# Side-chain changes in a minibinder against an archaeal SHSP domain protein

The target is an SHSP domain-containing protein from Archaeoglobales, possibly a single domain of it.

Target sequence: MATVVCPDVFVSHDEKDENLLIDVFLPGAEKETIRLSFTKSGFCVEARDENRDITYFGCFTLAHEVFPDKAKAKFENGVLRITVPFKKEETFEIKVE

Starting binder: PDFAARLEGAETPDEVAAVIKDIARAAGSDDEFDELARQTAQELGREAERIKNLAQEYYLEEAKDNEKIRRYLAPFMIHARGVINAIEAQ

Here is the predicted structure of the unmutated complex.
Amino acid sequence: MATVVCPDVFVSHDEKDENLLIDVFLPGAEKETIRLSFTKSGFCVEARDENRDITYFGCFTLAHEVFPDKAKAKFENGVLRITVPFKKEETFEIKVE
Amino acid sequence: PDFAARLEGAETPDEVAAVIKDIARAAGSDDEFDELARQTAQELGREAERIKNLAQEYYLEEAKDNEKIRRYLAPFMIHARGVINAIEAQ
């Protein structure tokens, strides 16, 4: 079995706090081998670097519930860049008596 | 059904995949599957890591593609990762 490595992941928000911005570092991975599976609570990623015989695989949870059917991903320079809108928490004002 | 007990007894990737398939059959929708998978992963507790690793092995190494089971394995592994992270944060 080839070496399996869990990729590094970084999560941030866009300027308007409407989307999660997720960077998955997959150095040497071939774009066509990338498989990304999203749910409302997280994602799994698989990718291959055939030159080094490395399989990247990891599943990750997100602090926010997201809309997985609206996730978009682009692979550039060894980084899978994901944008996914997330569900904002509701707040309720409580009357003090 | 006690899916967590069946998973705790599983020793091979095939046995884990079979239980996940049965969870999918018991679910009436993707939302119900996600909730059953979440509950099952939480009930596994410390066993979640071992079972996730068997699920991962099936996901990566079984060349006979069962695309339906692969779609169910990913949500299960995500929930299991959440359980593992919660235990490790303690």

All structures and binding outcomes here were computed, and none was measured in an experiment.

## The contact faces of binder helices 4 and 5

The first step paired Glu61Phe with Ile78Glu. On binder helix 4, Glu61 only grazed target Met1, while Ile78 on helix 5 packed against target Thr39, Gly42, Phe43, Cys44 and Cys59. The variant was predicted to bind far worse, and no reliable complex emerged. Burying a carboxylate in that largely nonpolar patch was a plausible cause, though the two changes were not separated.

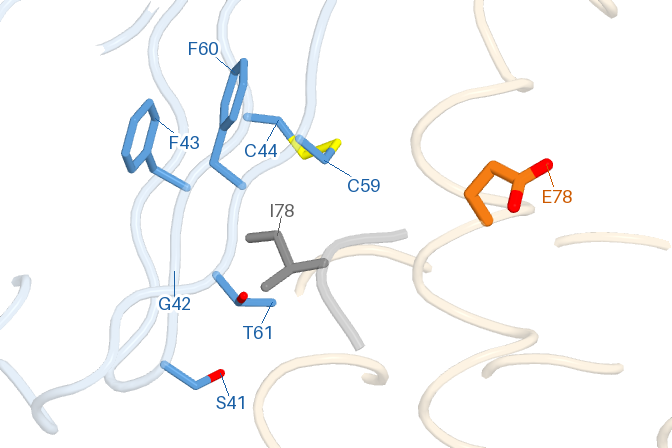
Ile78Glu laid onto the parent's pose near target Gly42, Phe43, Cys44 and Cys59, with the old side chain gray, the new one orange and target residues blue. The close-ups each come from a single predicted structure, whose polar contacts are dashed; the discussion ignores those that don't recur across predictions.

Gln56Tyr replaced a helix 4 residue that lay against target Phe57. This change alone was predicted to bind far worse, leaving the binder's placement uncertain. An aromatic neighbor might seem to suit phenylalanine, but the rigid ring may not have fitted where a flexible chain did.

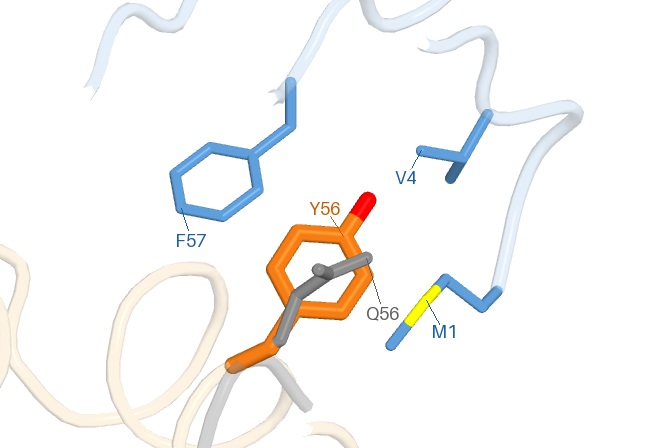
Gln56Tyr with target Met1, Val4 and Phe57.

Next came Leu60Lys with Arg81Lys. Leu60 rested on target Glu46 and Phe57, and Arg81 on target Cys59. Predicted binding was far worse, with no dependable pose. Arg81Lys preserved the charge, whereas Leu60Lys put a charge in place of a hydrophobic contact, making it the likelier culprit.

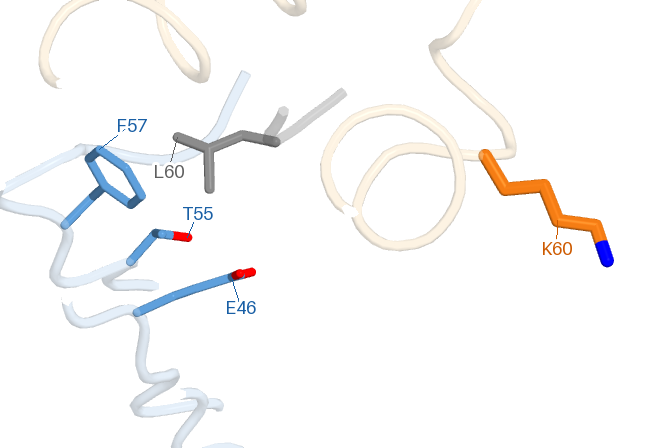
Leu60Lys laid onto the parent's pose beside target Glu46, Thr55 and Phe57.

Gln56Arg and Pro75Ile altered the residues touching target Phe57 and Thr39, respectively. The pair was predicted to bind better and became the parent, the design on which subsequent changes were made. Both new residues kept the same partners, and binder Ala74 gained contact with target Cys44. Arginine can lie along an aromatic ring, and removing proline may have relaxed helix 5, but neither could be credited individually.

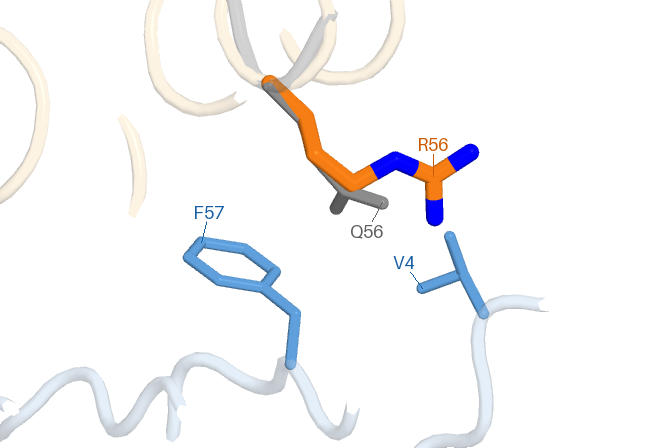
Gln56Arg with target Val4 and Phe57.

The following step combined Glu61Tyr and Ile78Tyr. Glu61 now packed on target Met1, and Ile78 still occupied the patch around target Gly42 and Cys44. The variant was predicted to bind far worse and could not be placed with confidence. Tyrosine may have been too bulky at 78, although this step, like the first, also put a ring at 61.

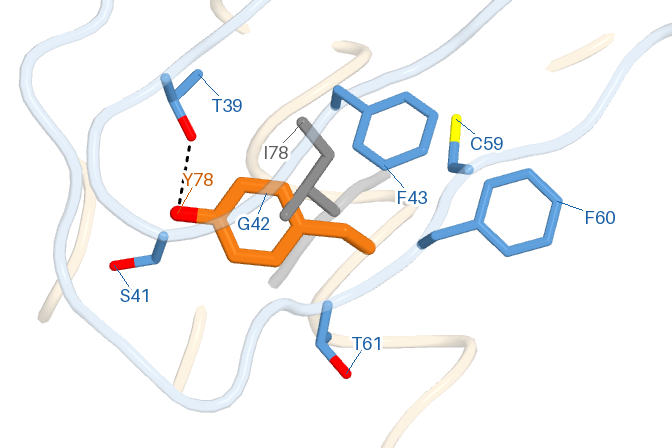
Ile78Tyr with target Thr39, Gly42, Phe43 and Cys59.

Ala74Val enlarged a small helix 5 residue that touched target Cys44. It was predicted to bind far better and was carried forward. Val74 reached target Ser37 as well as Cys44; elsewhere, binder Arg56 picked up target Val4 and Ile78 lost target Cys59. The two added methyl groups probably filled a shallow gap over these small side chains.

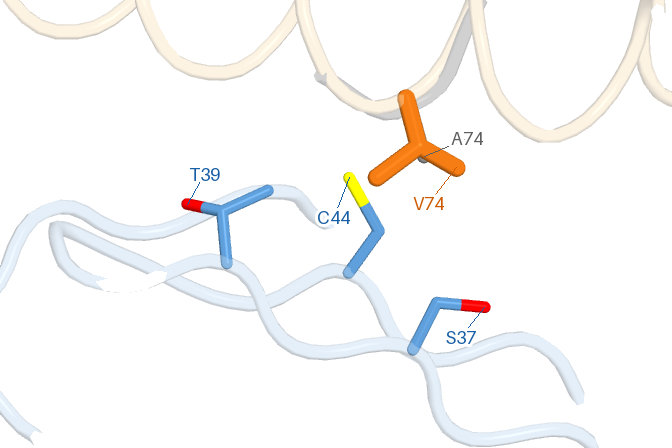
Ala74Val with target Ser37, Thr39 and Cys44.

Leu60His addressed a leucine that by then contacted target Met1, Glu46, Thr55 and Phe57. The prediction was for far worse binding, without a trustworthy pose. A flat, polar imidazole was probably a poor substitute for branched hydrocarbon, echoing the earlier lysine variant.

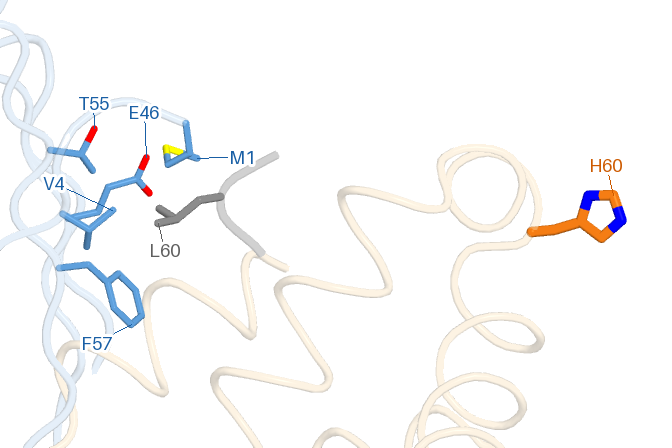
Leu60His laid onto the parent's pose among target Met1, Val4, Glu46, Thr55 and Phe57.

Tyr59Phe and Leu60Met changed that same leucine and its neighbor, which leaned on target Phe57. Together they were predicted to bind worse. Phe59 kept its contact, but Met60 held only target Thr55 and Phe57, and binder Arg56 lost target Val4. The thinner packing suggested that leucine's shape mattered as well as its hydrophobicity, though methionine was not tested alone.

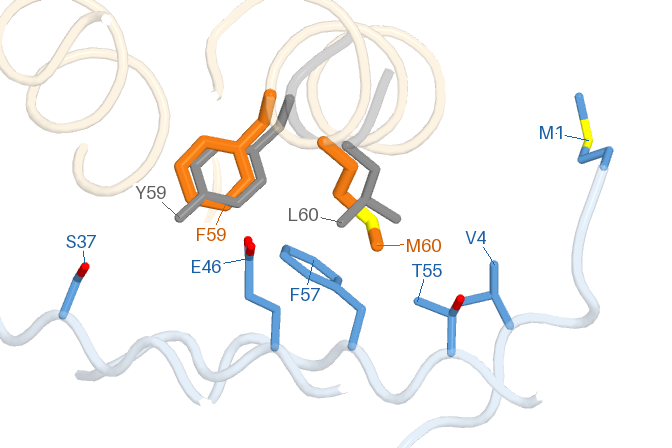
Leu60Met and Tyr59Phe with target Met1, Glu46, Thr55 and Phe57.

Ile78Arg replaced the isoleucine seated on target Thr39, Gly42, Phe43 and Cys44. On its own, it was predicted to bind far worse, and no convincing complex formed. With the glutamate and tyrosine variants, this suggested a snug site that suited a compact nonpolar side chain and excluded charge or extra bulk.

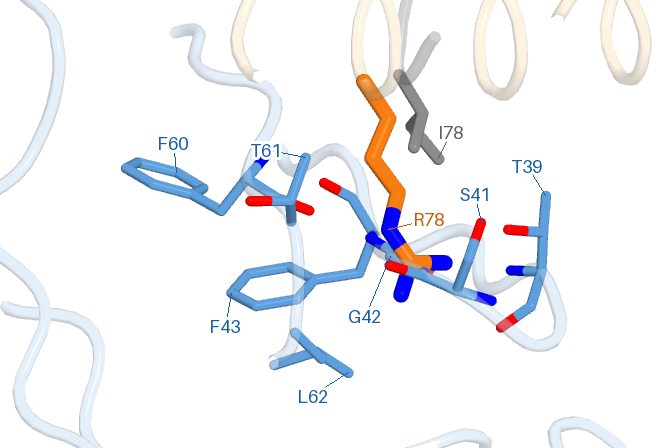
Ile78Arg laid onto the parent's pose near target Thr39, Ser41, Gly42 and Phe43.

## Around target Arg35, Phe57 and Cys59

Asp34Ser came with Arg70Gln. Asp34, on binder helix 3, brushed target Lys40. Arg70, on helix 5, formed a salt bridge with target Glu46 and lay against target Arg35 despite their like charges. This variant was predicted to bind worse. Ser34 had no lasting contact, and Gln70 only skimmed Arg35. Losing the salt bridge may have outweighed any relief of repulsion, though removing Asp34 could also have contributed.

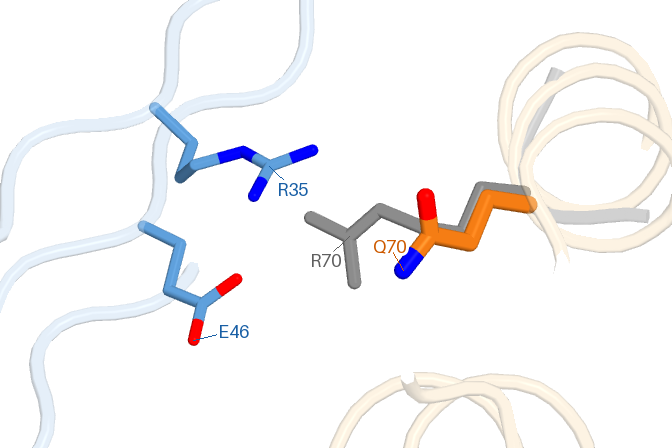
Arg70Gln with target Arg35 and Glu46.

Met77Phe and Arg81His both fell on helix 5, where Met77 covered target Phe57 and Cys59 and Arg81 touched target Thr61. Binding was predicted to be far worse. Yet Phe77 added target Cys44, while His81 packed on target Cys59 and Phe60 and hydrogen-bonded to Thr61. Other contacts rearranged too: binder Tyr59 gained a hydrogen bond to target Glu46, but Leu60 lost target Glu46 and Phe57, and Asn85 lost its bond to target Thr61. The rings may have shifted the binder, gaining local contacts at the expense of more valuable packing.

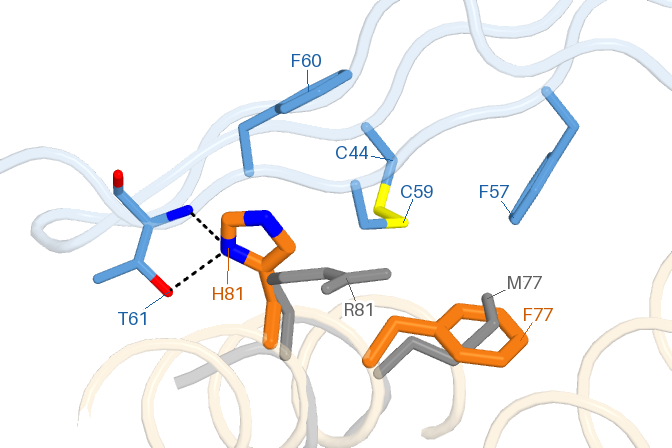
Arg81His and Met77Phe with target Cys44, Phe57, Cys59, Phe60 and Thr61.

Lys52Phe was then tried with Tyr59Phe, both on helix 4. Lys52 had no persistent target contact, and Tyr59 lay on target Phe57. The combination was predicted to bind better and became the parent. Phe52 packed on target Phe57 and Cys59, while Phe59 kept tyrosine's partner. Binder Arg81 gained a hydrogen bond to the target Cys59 backbone, and Asn85 lost its bond to target Thr61. Extra hydrophobic coverage from Phe52 was a reasonable explanation, although no variant isolated it.

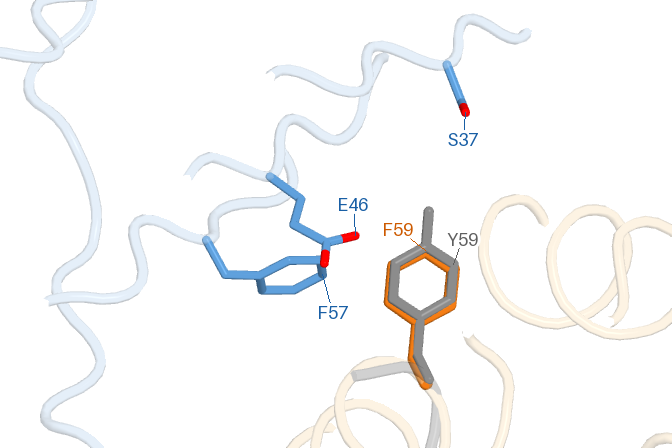
Tyr59Phe with target Ser37, Glu46 and Phe57.

Arg70Tyr and Val74Ala replaced the arginine bridging to target Glu46 and the valine over target Ser37 and Cys44. They were predicted to bind far worse. Tyr70 still touched target Arg35 and hydrogen-bonded to Glu46, but Ala74 hardly reached its partners, and binder Glu67 lost a salt bridge to target Arg35. Undoing the earlier valine gain probably accounted for some of the drop, and the lost ion pairs may have added to it.

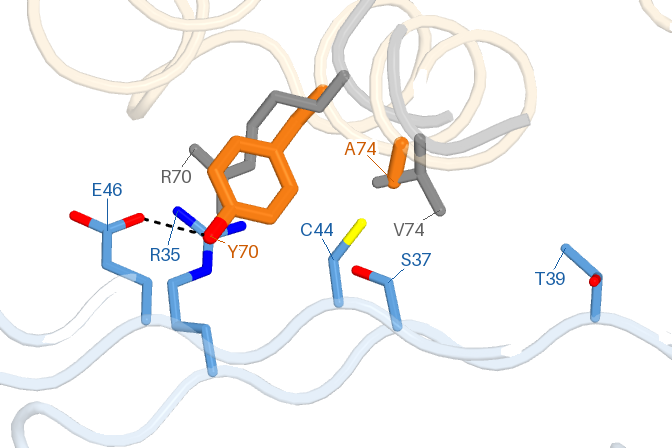
Arg70Tyr and Val74Ala with target Arg35, Ser37, Cys44 and Glu46.

## Binder helix 3 and the edges of the interface

Arg81Gln changed the residue that hydrogen-bonded to the target Cys59 backbone and rested on target Thr61. It was predicted to bind about as well as the parent, which was retained. Gln81 simply packed on Cys59, suggesting that arginine's charge and hydrogen bond were dispensable.

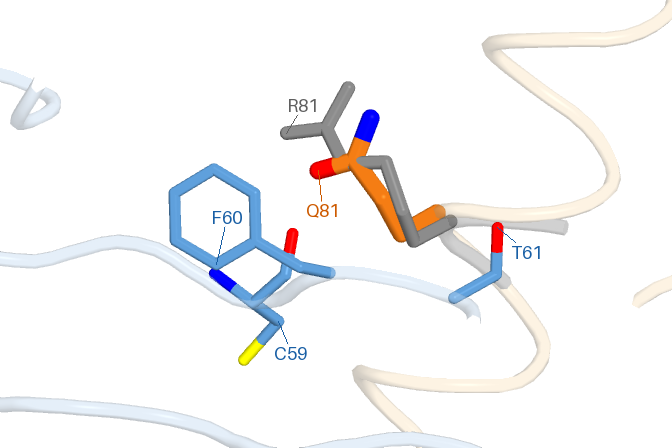
Arg81Gln with target Cys59, Phe60 and Thr61.

Asp30Glu lengthened a helix 3 residue with no regular target contact. Predicted binding was essentially unchanged, and the parent stayed. Glu30 also remained out of reach, as expected for so conservative a change. A hydrogen bond appeared between binder Arg71 and the target Phe38 backbone, without evident benefit.

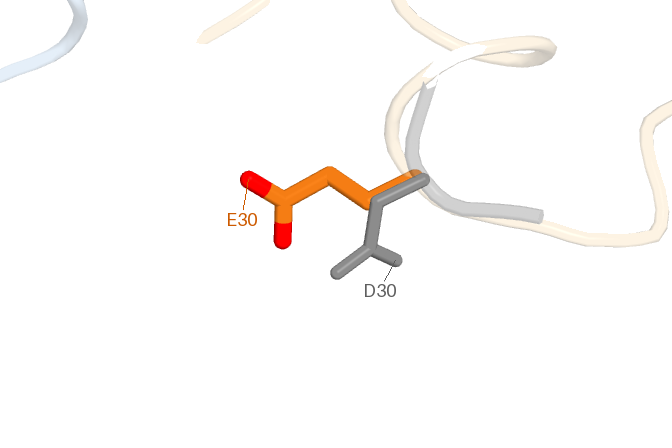
Asp30Glu, with no target residue close enough to be drawn.

Glu67Tyr and Arg81Ile replaced the helix 5 residues bonded to target Arg35 and the target Cys59 backbone, respectively. The variant was predicted to bind about the same and was not adopted. Tyr67 grazed Arg35, and Ile81 packed on Cys59. Both polar interactions seemed expendable, perhaps because water competed for them, though offsetting effects were possible.

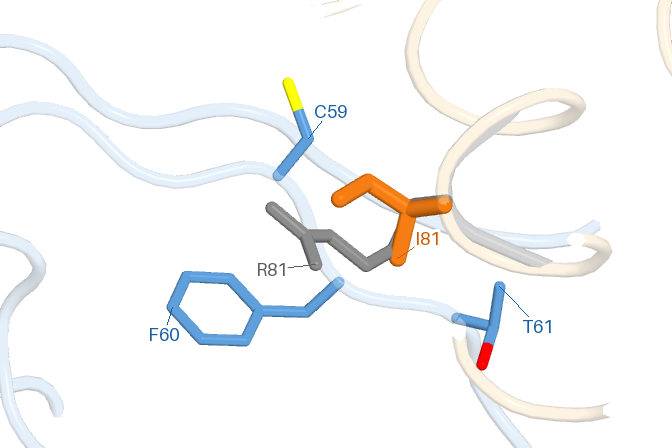
Arg81Ile with target Cys59, Phe60 and Thr61.

Phe59Leu and Ile87Leu changed one residue lying on target Phe57 and another, on helix 5, without a stable target contact. Again predicted binding hardly moved, and the parent was kept. Leu59 only lightly touched target Glu46 and Phe57, and Leu87 stayed clear. A ring at 59 was apparently optional, perhaps because other binder residues already surrounded Phe57.

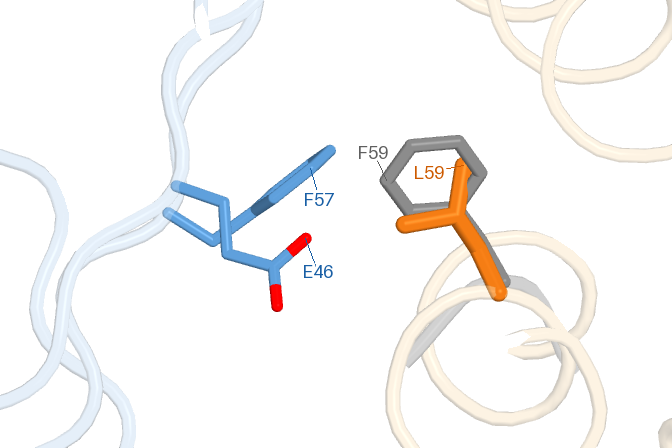
Phe59Leu with target Glu46 and Phe57.

## What this target wants from a binder

The best design carried Lys52Phe, Gln56Arg, Tyr59Phe, Ala74Val and Pro75Ile. It had a confidently modelled interface and was predicted to bind far better than the starting binder.

Final binder: PDFAARLEGAETPDEVAAVIKDIARAAGSDDEFDELARQTAQELGREAERIFNLAREYFLEEAKDNEKIRRYLVIFMIHARGVINAIEAQ

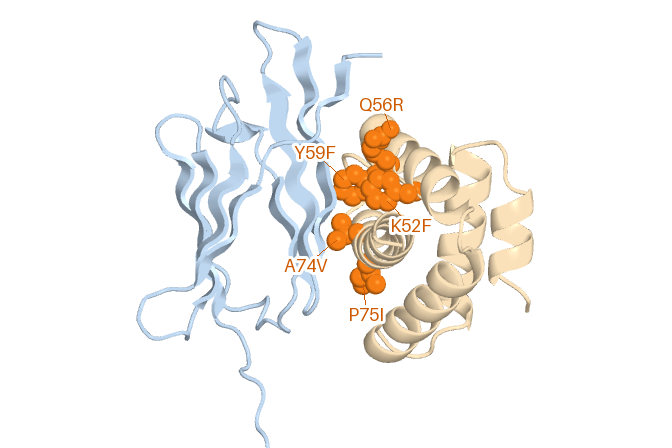
The whole final complex, with the target pale blue, the binder pale orange and side chains that differ from the start as orange spheres.

The predictions favored close nonpolar packing across the target's strands. Binder Val74 over target Ser37 and Cys44 gave the clearest individual gain, while Ile78 beside target Gly42 and Phe43 and Leu60 beside target Thr55 and Phe57 appeared to be anchors needing branched aliphatic side chains. Binder Phe52, Arg56, Phe59 and Met77 completed the cover over target Phe57. The predictions also leaned toward keeping binder Arg70 paired with target Glu46, though it was never changed alone. Binder positions 59, 67 and 81 looked more forgiving.

The changes to avoid, by these predictions, were charged or bulky residues at binder position 78, polar residues at 60, tyrosine at 56, a return to alanine at 74, and rings at 77 and 81 together. Additional hydrogen bonds did not reliably improve predicted binding, and a good hydrophobic fit appeared to matter more.